# Fitting an antibody to a charged, glycine-rich surface on KhpA

How does an antibody grip a surface that mixes long, flexible, positively charged side chains with glycines, which have no side chain at all? Charged groups need partners to repay the cost of shedding water, while glycines offer little but backbone. That is the problem posed by this site on KhpA, an RNA-binding protein from Bacillota.

Everything here, structures and outcomes alike, is computed and has no experimental support.

Target sequence: MNEPVPSGARALLVLLLSNLVDHPDAVRVLEQERSGAVIFRVSVHPEDVGKVVGRGGRIVKAIRNLVRAAASQEGRRAMVEVGSP

Starting antibody variable domains: VH: EVQLVESGGGLVQPGGSLRLSCVASGLLSDFSELSWVRQAPGKGLEWVSAIVGRGGTTYYSDSVKGRFTISRDSSMNTLYLQMDSLRVEDTAVYFCARDYLEEDEGYYELSDYIAYWGQGTLVTVSS VL: QSVVTQPPSVSAAPGQKVTISCSGGSFNFDLTDVSWYQQLPGTAPKLLIYDNNKRASGIPDRFSGSKSGTSATLDITGLQTGDEADYYCGTDDLSKDTMVFGGGTKLTVL

Computed backbone of the complex, before any changes:
């Protein structure tokens, strides 16, 4: 609760993932800074991968767009990468 | 490279059941979208079903919803299509299909097009 | 309700150009990308074009794709007899959360 104030982009990402998955306790978001951009590295429970990705990757692409827009309002460039747990 | 080999086609009567298999060689990740596309004799391509991710989020065309079940077995690198309540209009060559998957530093980008096709297996539903 | 429509056939002489169209509903089609597939007689389909205008690996540059408004096109220049095939466009149907193909276009090289 009283960790460093999370960015609006990170908070949005966690909110979106937690509401898409059946196993919210397995959601992990690792934040990495690279050359003026932040990379959010996401993993979810294996059973939830399809729920985050969607057919043709359409859901994860929408998540990326929303998070990028939120980060832009904070003056940051953001990337979201979904990987294996 | 990537190969998809279908099997399990054959002749079956209306109302019957059949299970198709597709064995994938090459890299098959937790993120691949695997699908079935069919083609009735002399007709065009019809998308049937897809499964996304190892945990198996499934999608179906309206024409097969409730009758067909797509699944995958990650340990055998195999995709299945269980076809129940078969009808004459289900007669077709059934192709196994897979998207393109790009890997970058252990993370994956999926495509919304079919990059790889199997040879097809014929299902004939006839009295 | 995207219905993806292709002409049933096109023809031209060797060396000429053909254009194959793919038309969809404006809302769905504006939000999706088109892919093109070649199916030679008796064979499985093969990817030609993805993301509207990008050639798949190994596809010669006489095949090109474009998309504008409610229409996408596949252009084949320098037509060869080996190009005789059925050609399909494919895209997402956003309302049904499925993929959909056009009805196919048979290319005859005279």
């Amino acid at each position: 609760m009283n960790e460093p104030v999370p960015s609006g982009a990170r908070a949005l990402l966690v909110l979106l993932l937690s509401n898409l998955v059946d196993h919210p306790d397995a959601v992990r978001v690792l934040e990495q800074e690279r050359s003026g951009a932040v990379i959010f590295r996401v993993s979810v429970h294996p059973e939830d991968v399809g729920k985050v990705v969607g057919r043709g990757g359409r859901i994860v692409k929408a998540i990326r767009n929303l998070v990028r827009a939120a980060a832009s309002q904070e003056g940051r460039r953001a990337m979201v990468e979904v990987g294996s747990p | 490279e990537v190969q998809l080999v279908e099997s399990g086609g054959g002749l079956v009567q209306p109302g019957g059941s059949l299970r198709l298999s597709c064995v994938a060689s090459g890299l098959l990740s937790d993120f691949s979208e695997l699908s079935w596309v069919r083609q009735a004799p002399g007709k065009g391509l019809e998308w049937v079903s897809a499964i996304v991710g190892r945990g198996g989020t499934t999608y179906y065309s309206d024409s097969v919803k409730g009758r067909f079940t797509i699944s995958r077995d990650s340990s055998m690198n195999t995709l299945y299509l269980q076809m129940d309540s078969l009808r004459v209009e289900d007669t077709a060559v059934y192709f196994c299909a897979r998207d393109y998957l790009e890997e970058d530093e252990g993370y994956y980008e999926l495509s919304d097009y079919i990059a790889y096709w199997g040879q097809g297996t014929l299902v004939t539903v006839s009295s | 309700q995207s219905v993806v429509t292709q002409p049933p056939s096109v023809s031209a002489a060797p060396g000429q150009k053909v254009t194959i169209s793919c038309s969809g509903g404006s809302f769905n089609f504006d939000l999706t990308d088109v892919s093109w597939y070649q199916q030679l007689p008796g064979t499985a389909p093969k990817l030609l074009i993805y993301d509207n205008n990008k050639r798949a690996s190994g596809i010669p540059d006489r095949f090109s794709g474009s998309k504008s408004g409610t229409s996408a096109t596949l252009d084949i220049t320098g037509l060869q007899t080996g190009d005789e095939a059925d050609y399909y466009c494919g895209t997402d149907d956003l309302s049904k959360d499925t993929m959909v193909f056009g009805g196919g276009t048979k290319l005859t090289v005279l």

Residues are numbered sequentially along each chain, rather than by an antibody convention. Each candidate makes one replacement in the incumbent, the best design so far, and is compared with it.

## Light-chain D92Q

Light-chain D92, in CDR-L3, forms salt bridges with the target's R55 and R58. Can neutral glutamine stand in?

Result: The candidate is predicted to bind worse and is set aside. No reliable binding geometry emerges, but losing a negative charge between two arginines is a plausible cause.

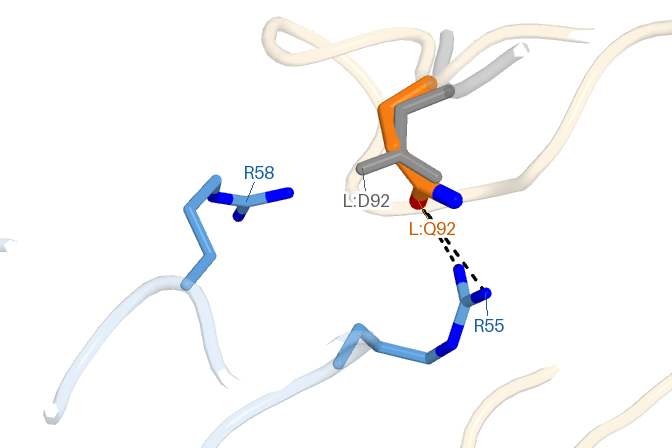
Light-chain D92Q with target R55 and R58; in the close-ups, old side chains are gray, new ones orange and target residues blue. Only one of the repeated predictions is pictured each time, with dashes for its possible hydrogen bonds; some don't hold up in repeat predictions, and the text doesn't count them.

## Heavy-chain Y59R

In CDR-H2, heavy-chain Y59 lies against the target's R55 and hydrogen-bonds to its backbone. What happens with arginine here?

Result: This replacement is computed to be unfavorable, so tyrosine stays. The complex cannot be modelled with confidence. Trading an aromatic ring for a positive charge beside R55 probably introduces repulsion.

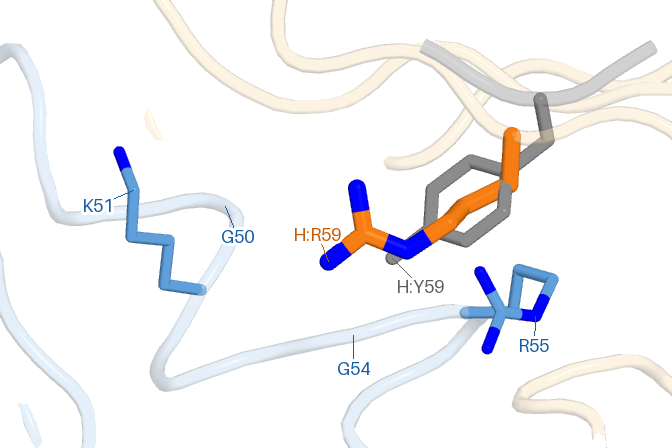
Heavy-chain Y59R with target G50, K51, G54 and R55.

## Heavy-chain E105D

Heavy-chain E105 reaches from CDR-H3 to form salt bridges with the target's R34 and R41. Does a shorter acid serve?

Result: The change is predicted to be tolerated, without displacing the incumbent. Aspartate keeps neither bridge, and a backbone hydrogen bond between heavy-chain G55 and target P46 also disappears. These contacts appear to contribute little overall.

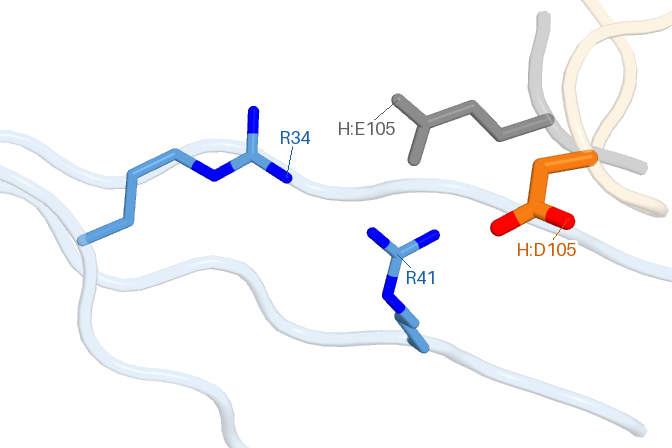
Heavy-chain E105D with target R34 and R41.

## Light-chain L31M

Light-chain L31, in CDR-L1, only grazes the target's R58. Would flexible methionine make a difference?

Result: Predicted binding is about the same, and leucine remains. Methionine is equally peripheral to R58, which may explain the indifference.

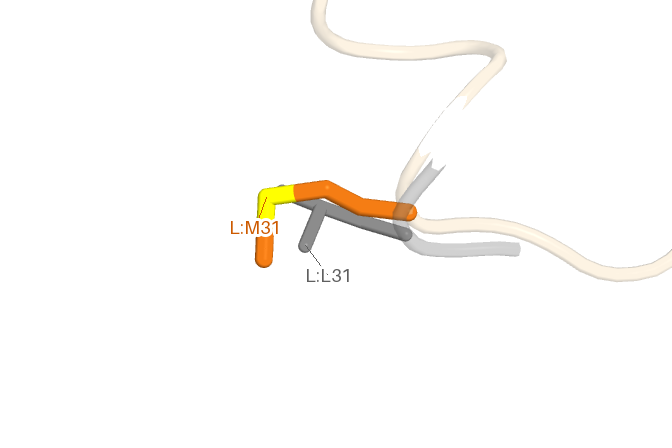
Light-chain L31M, with no target residue near enough to draw.

## Heavy-chain L101V

Heavy-chain L101 sits in CDR-H3 without any lasting contact with the target. Does a smaller, beta-branched valine matter?

Result: The candidate is predicted to bind better and becomes the incumbent. Valine makes no persistent contact either, so the interface offers no explanation. An effect on loop shape is one possibility.

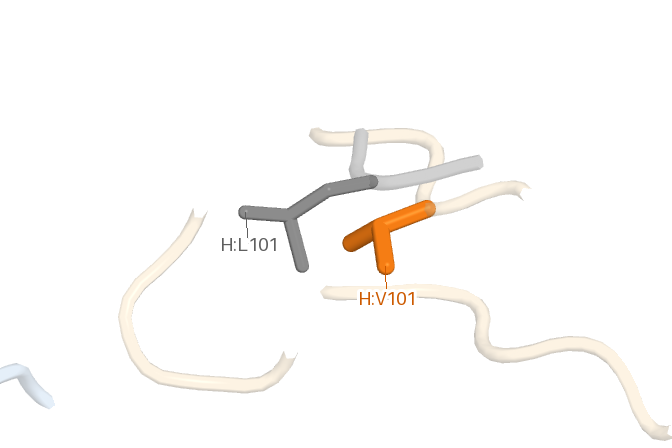
Heavy-chain L101V, with no target residue near enough to draw.

## Heavy-chain S111M

Heavy-chain S111, also in CDR-H3, brushes the target's G56 and K61. How does a longer, nonpolar methionine fare?

Result: Predicted binding is worse, and the incumbent stands. Methionine skims G56 and no longer touches K61. The extra bulk may be awkward here, though such faint contacts leave the cause uncertain.

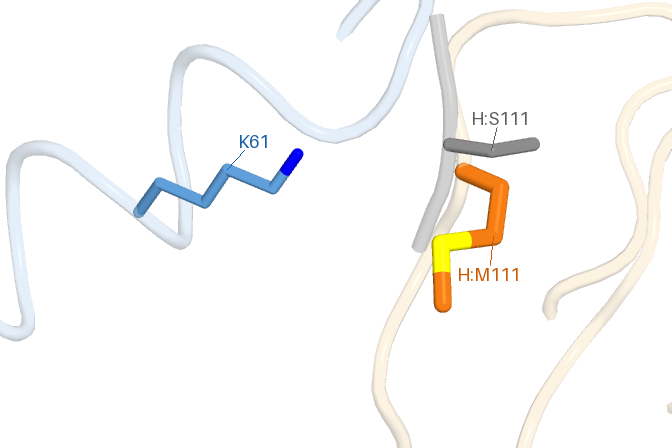
Heavy-chain S111M with target K61.

## Heavy-chain D99N

Near the start of CDR-H3, heavy-chain D99 has no regular partner on the target. What if asparagine keeps its shape but removes its charge?

Result: The replacement is predicted to be advantageous and joins L101V in the incumbent. Asparagine just reaches the target's G56. Elsewhere, heavy-chain F31 gains contact with target V53, while heavy-chain Y107 leaves target R64 to rest against and hydrogen-bond with R41. The benefit may come from this resettling of the loops.

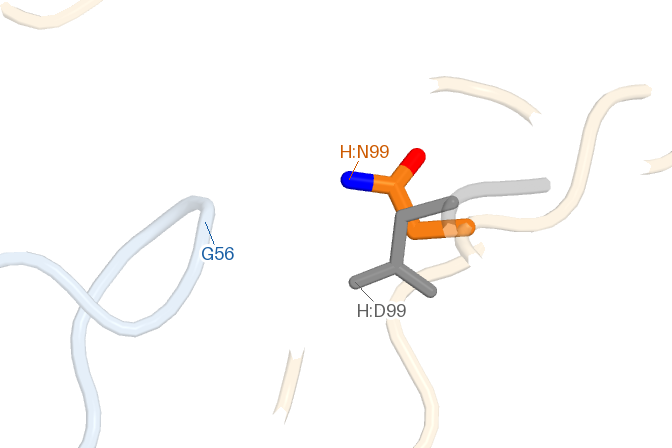
Heavy-chain D99N with target G56.

## Heavy-chain V52Y

Heavy-chain V52, in CDR-H2, nestles against the target's G50, V53 and R55. Is there room for tyrosine?

Result: This candidate is predicted to bind far worse and is dropped. It yields no dependable pose, plausibly because the large ring cannot fit so close to the target's backbone.

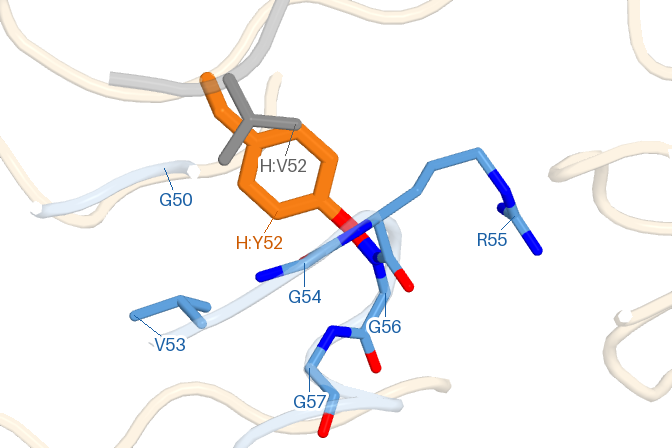
Heavy-chain V52Y with target G50, V53, G54, R55, G56 and G57.

## Heavy-chain Y107I

In CDR-H3, heavy-chain Y107 hydrogen-bonds to the target's R41 and lies across R41, E81, V82 and G83. Can isoleucine take its place?

Result: The swap is computed to be roughly neutral, so tyrosine is retained. Isoleucine touches only E81, but heavy-chain E109 gains a salt bridge with target R64, perhaps offsetting the loss.

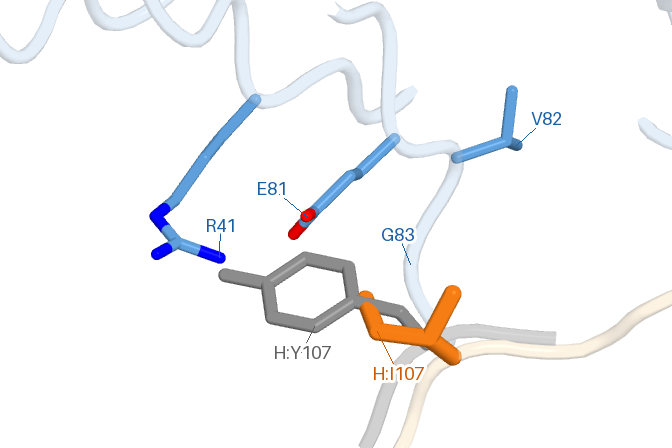
Heavy-chain Y107I with target R41, E81, V82 and G83.

## Heavy-chain V52S

What if heavy-chain V52, resting on the target's G50, V53 and R55, becomes a small, polar serine?

Result: The replacement is predicted to be severely damaging, and valine stays. Serine holds no lasting contact, and heavy-chain F31 loses target V49, V53 and V82. New contacts elsewhere, including a hydrogen bond from heavy-chain R54 to target S84, do not compensate. Valine probably supports a larger hydrophobic patch.

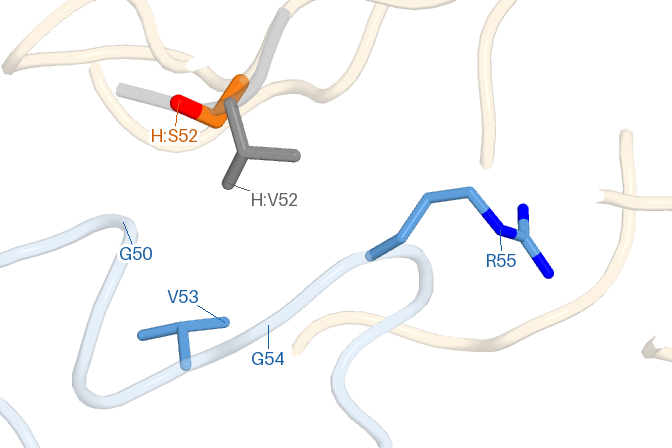
Heavy-chain V52S with target G50, V53, G54 and R55.

## Heavy-chain V52L

Can leucine, one carbon larger, cover the target's G50, V53 and R55 as heavy-chain V52 does?

Result: Leucine is predicted to be tolerated, leaving the incumbent unchanged. It keeps G50 and V53 and exchanges R55 for G54. Heavy-chain D30 gains contact with target V49, while heavy-chain T57 loses its hydrogen bond to the backbone of target K51. Together, the variants suggest that position 52 needs a medium-sized aliphatic side chain.

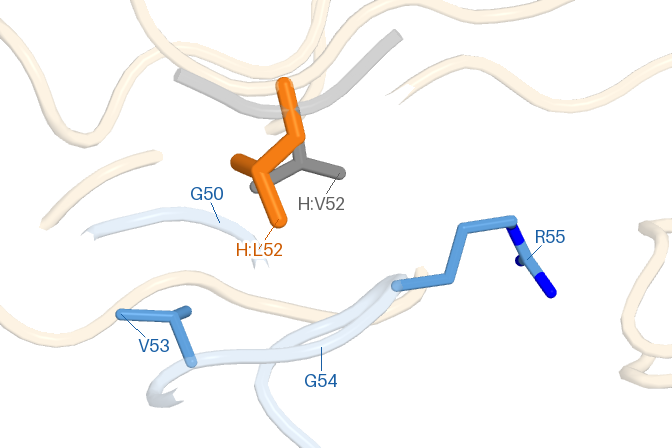
Heavy-chain V52L with target G50, V53, G54 and R55.

## Heavy-chain S32D

Heavy-chain S32, in CDR-H1, makes no sustained contact with the target. What does aspartate do here?

Result: The change is computed to be favorable and is carried forward with L101V and D99N. Aspartate has no steady partner either. However, heavy-chain D30 meets target V49 and heavy-chain E109 pairs with target R64, while heavy-chain T57 loses its bond to target K51. Loop adjustment or long-range attraction to the basic surface could be responsible.

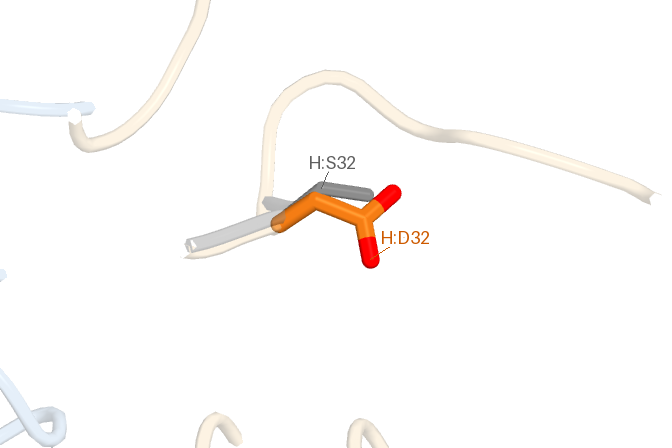
Heavy-chain S32D, with no target residue near enough to draw.

## Light-chain N53D

Light-chain N53, in CDR-L2, does not consistently touch the target. Does a negative charge register here?

Result: Predicted binding is essentially unchanged, and asparagine is kept. Aspartate also finds no partner, suggesting that extra negative charge is not enough by itself.

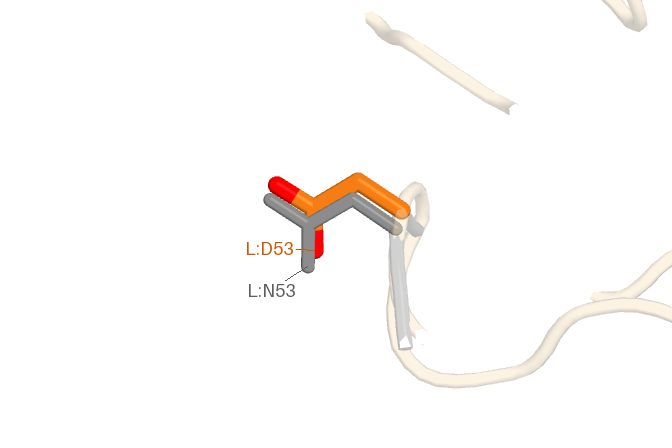
Light-chain N53D, with no target residue near enough to draw.

## Heavy-chain G55N

Heavy-chain G55, in CDR-H2, lightly touches the target's E47 and K51. What follows from giving it an asparagine side chain?

Result: The candidate is predicted to bind worse and is not adopted. Asparagine only brushes E47, although light-chain D97 gains a backbone hydrogen bond to target R55. The contacts do not explain the decline; the loop may rely on glycine's flexibility.

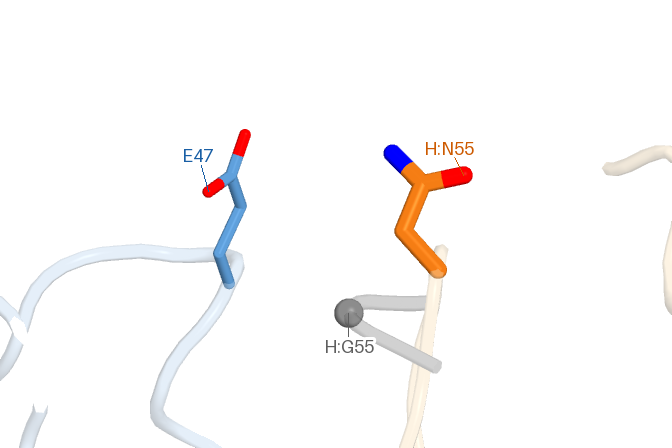
Heavy-chain G55N with target E47.

## Light-chain L94Y

Light-chain L94, in CDR-L3, leans on the target's R58. How does an aromatic ring compare?

Result: Tyrosine is predicted to be tolerated, with no gain, so leucine stays. It preserves the contact and adds a backbone hydrogen bond to R58. Either side chain seems able to cover this arginine.

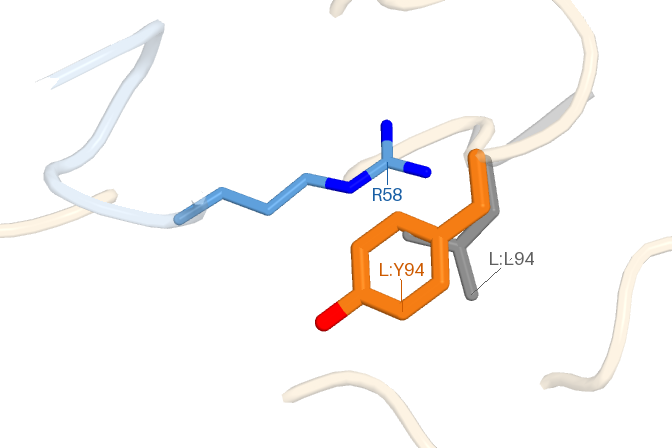
Light-chain L94Y with target R58.

## Light-chain T98L

The backbone of light-chain T98, in CDR-L3, hydrogen-bonds to the target's R55. What changes with leucine?

Result: The replacement is computed to be about neutral, and the incumbent holds. Leucine merely grazes R55, but neighboring light-chain D97 gains a salt bridge and a backbone hydrogen bond to it, possibly making up the difference.

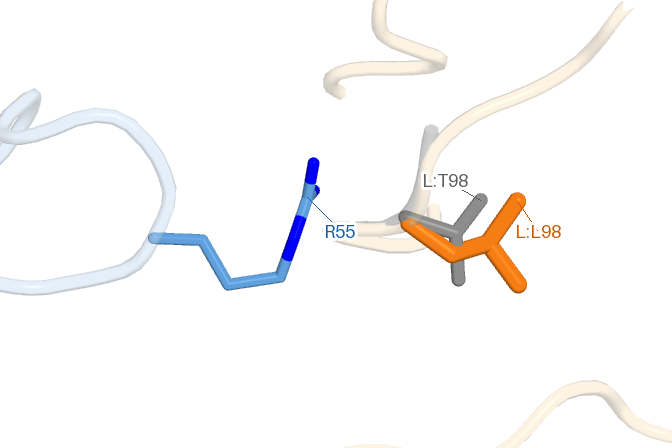
Light-chain T98L with target R55.

## The resulting design

The best design combines heavy-chain L101V, D99N and S32D. It is predicted to bind far better than the starting antibody, with a confidently modelled interface.

Final sequences: VH: EVQLVESGGGLVQPGGSLRLSCVASGLLSDFDELSWVRQAPGKGLEWVSAIVGRGGTTYYSDSVKGRFTISRDSSMNTLYLQMDSLRVEDTAVYFCARNYVEEDEGYYELSDYIAYWGQGTLVTVSS VL: QSVVTQPPSVSAAPGQKVTISCSGGSFNFDLTDVSWYQQLPGTAPKLLIYDNNKRASGIPDRFSGSKSGTSATLDITGLQTGDEADYYCGTDDLSKDTMVFGGGTKLTVL

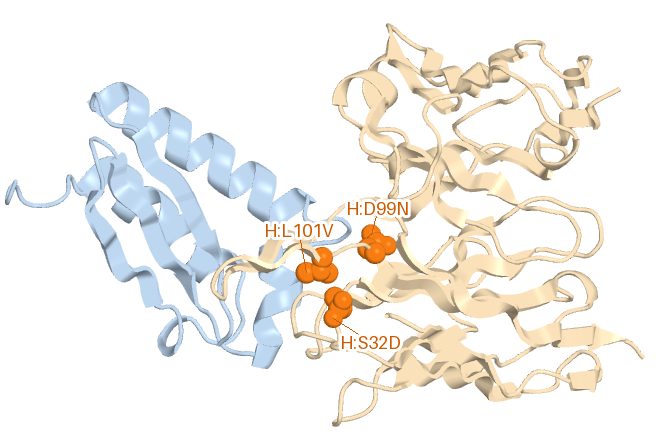
The final complex, with the target pale blue, the antibody pale orange and side chains that differ from the start as orange spheres.

## What KhpA wants from a binder

The predictions favor acidic and aromatic partners around the target's arginines. Light-chain D92 pairs with R55 and R58, while heavy-chain E33 and Y59 provide another acid and a ring beside R55. Removing the charge at light-chain 92 or putting arginine at heavy-chain 59 is disfavored.

They also favor close nonpolar contact around the target's V49, G50 and V53, supplied by heavy-chain F31, V52 and L110. Position 52 is especially sensitive: valine or leucine fits, whereas tyrosine and serine are both predicted to be very costly. Heavy-chain G55 and S111 appear best left small. There is more latitude at heavy-chain 105 and 107 and light-chain 94 and 98.

Finally, the predictions favor valine at heavy-chain 101, asparagine at 99 and aspartate at 32. All have little or no direct contact with KhpA, which suggests that residues supporting the binding loops deserve as much attention as those touching the target.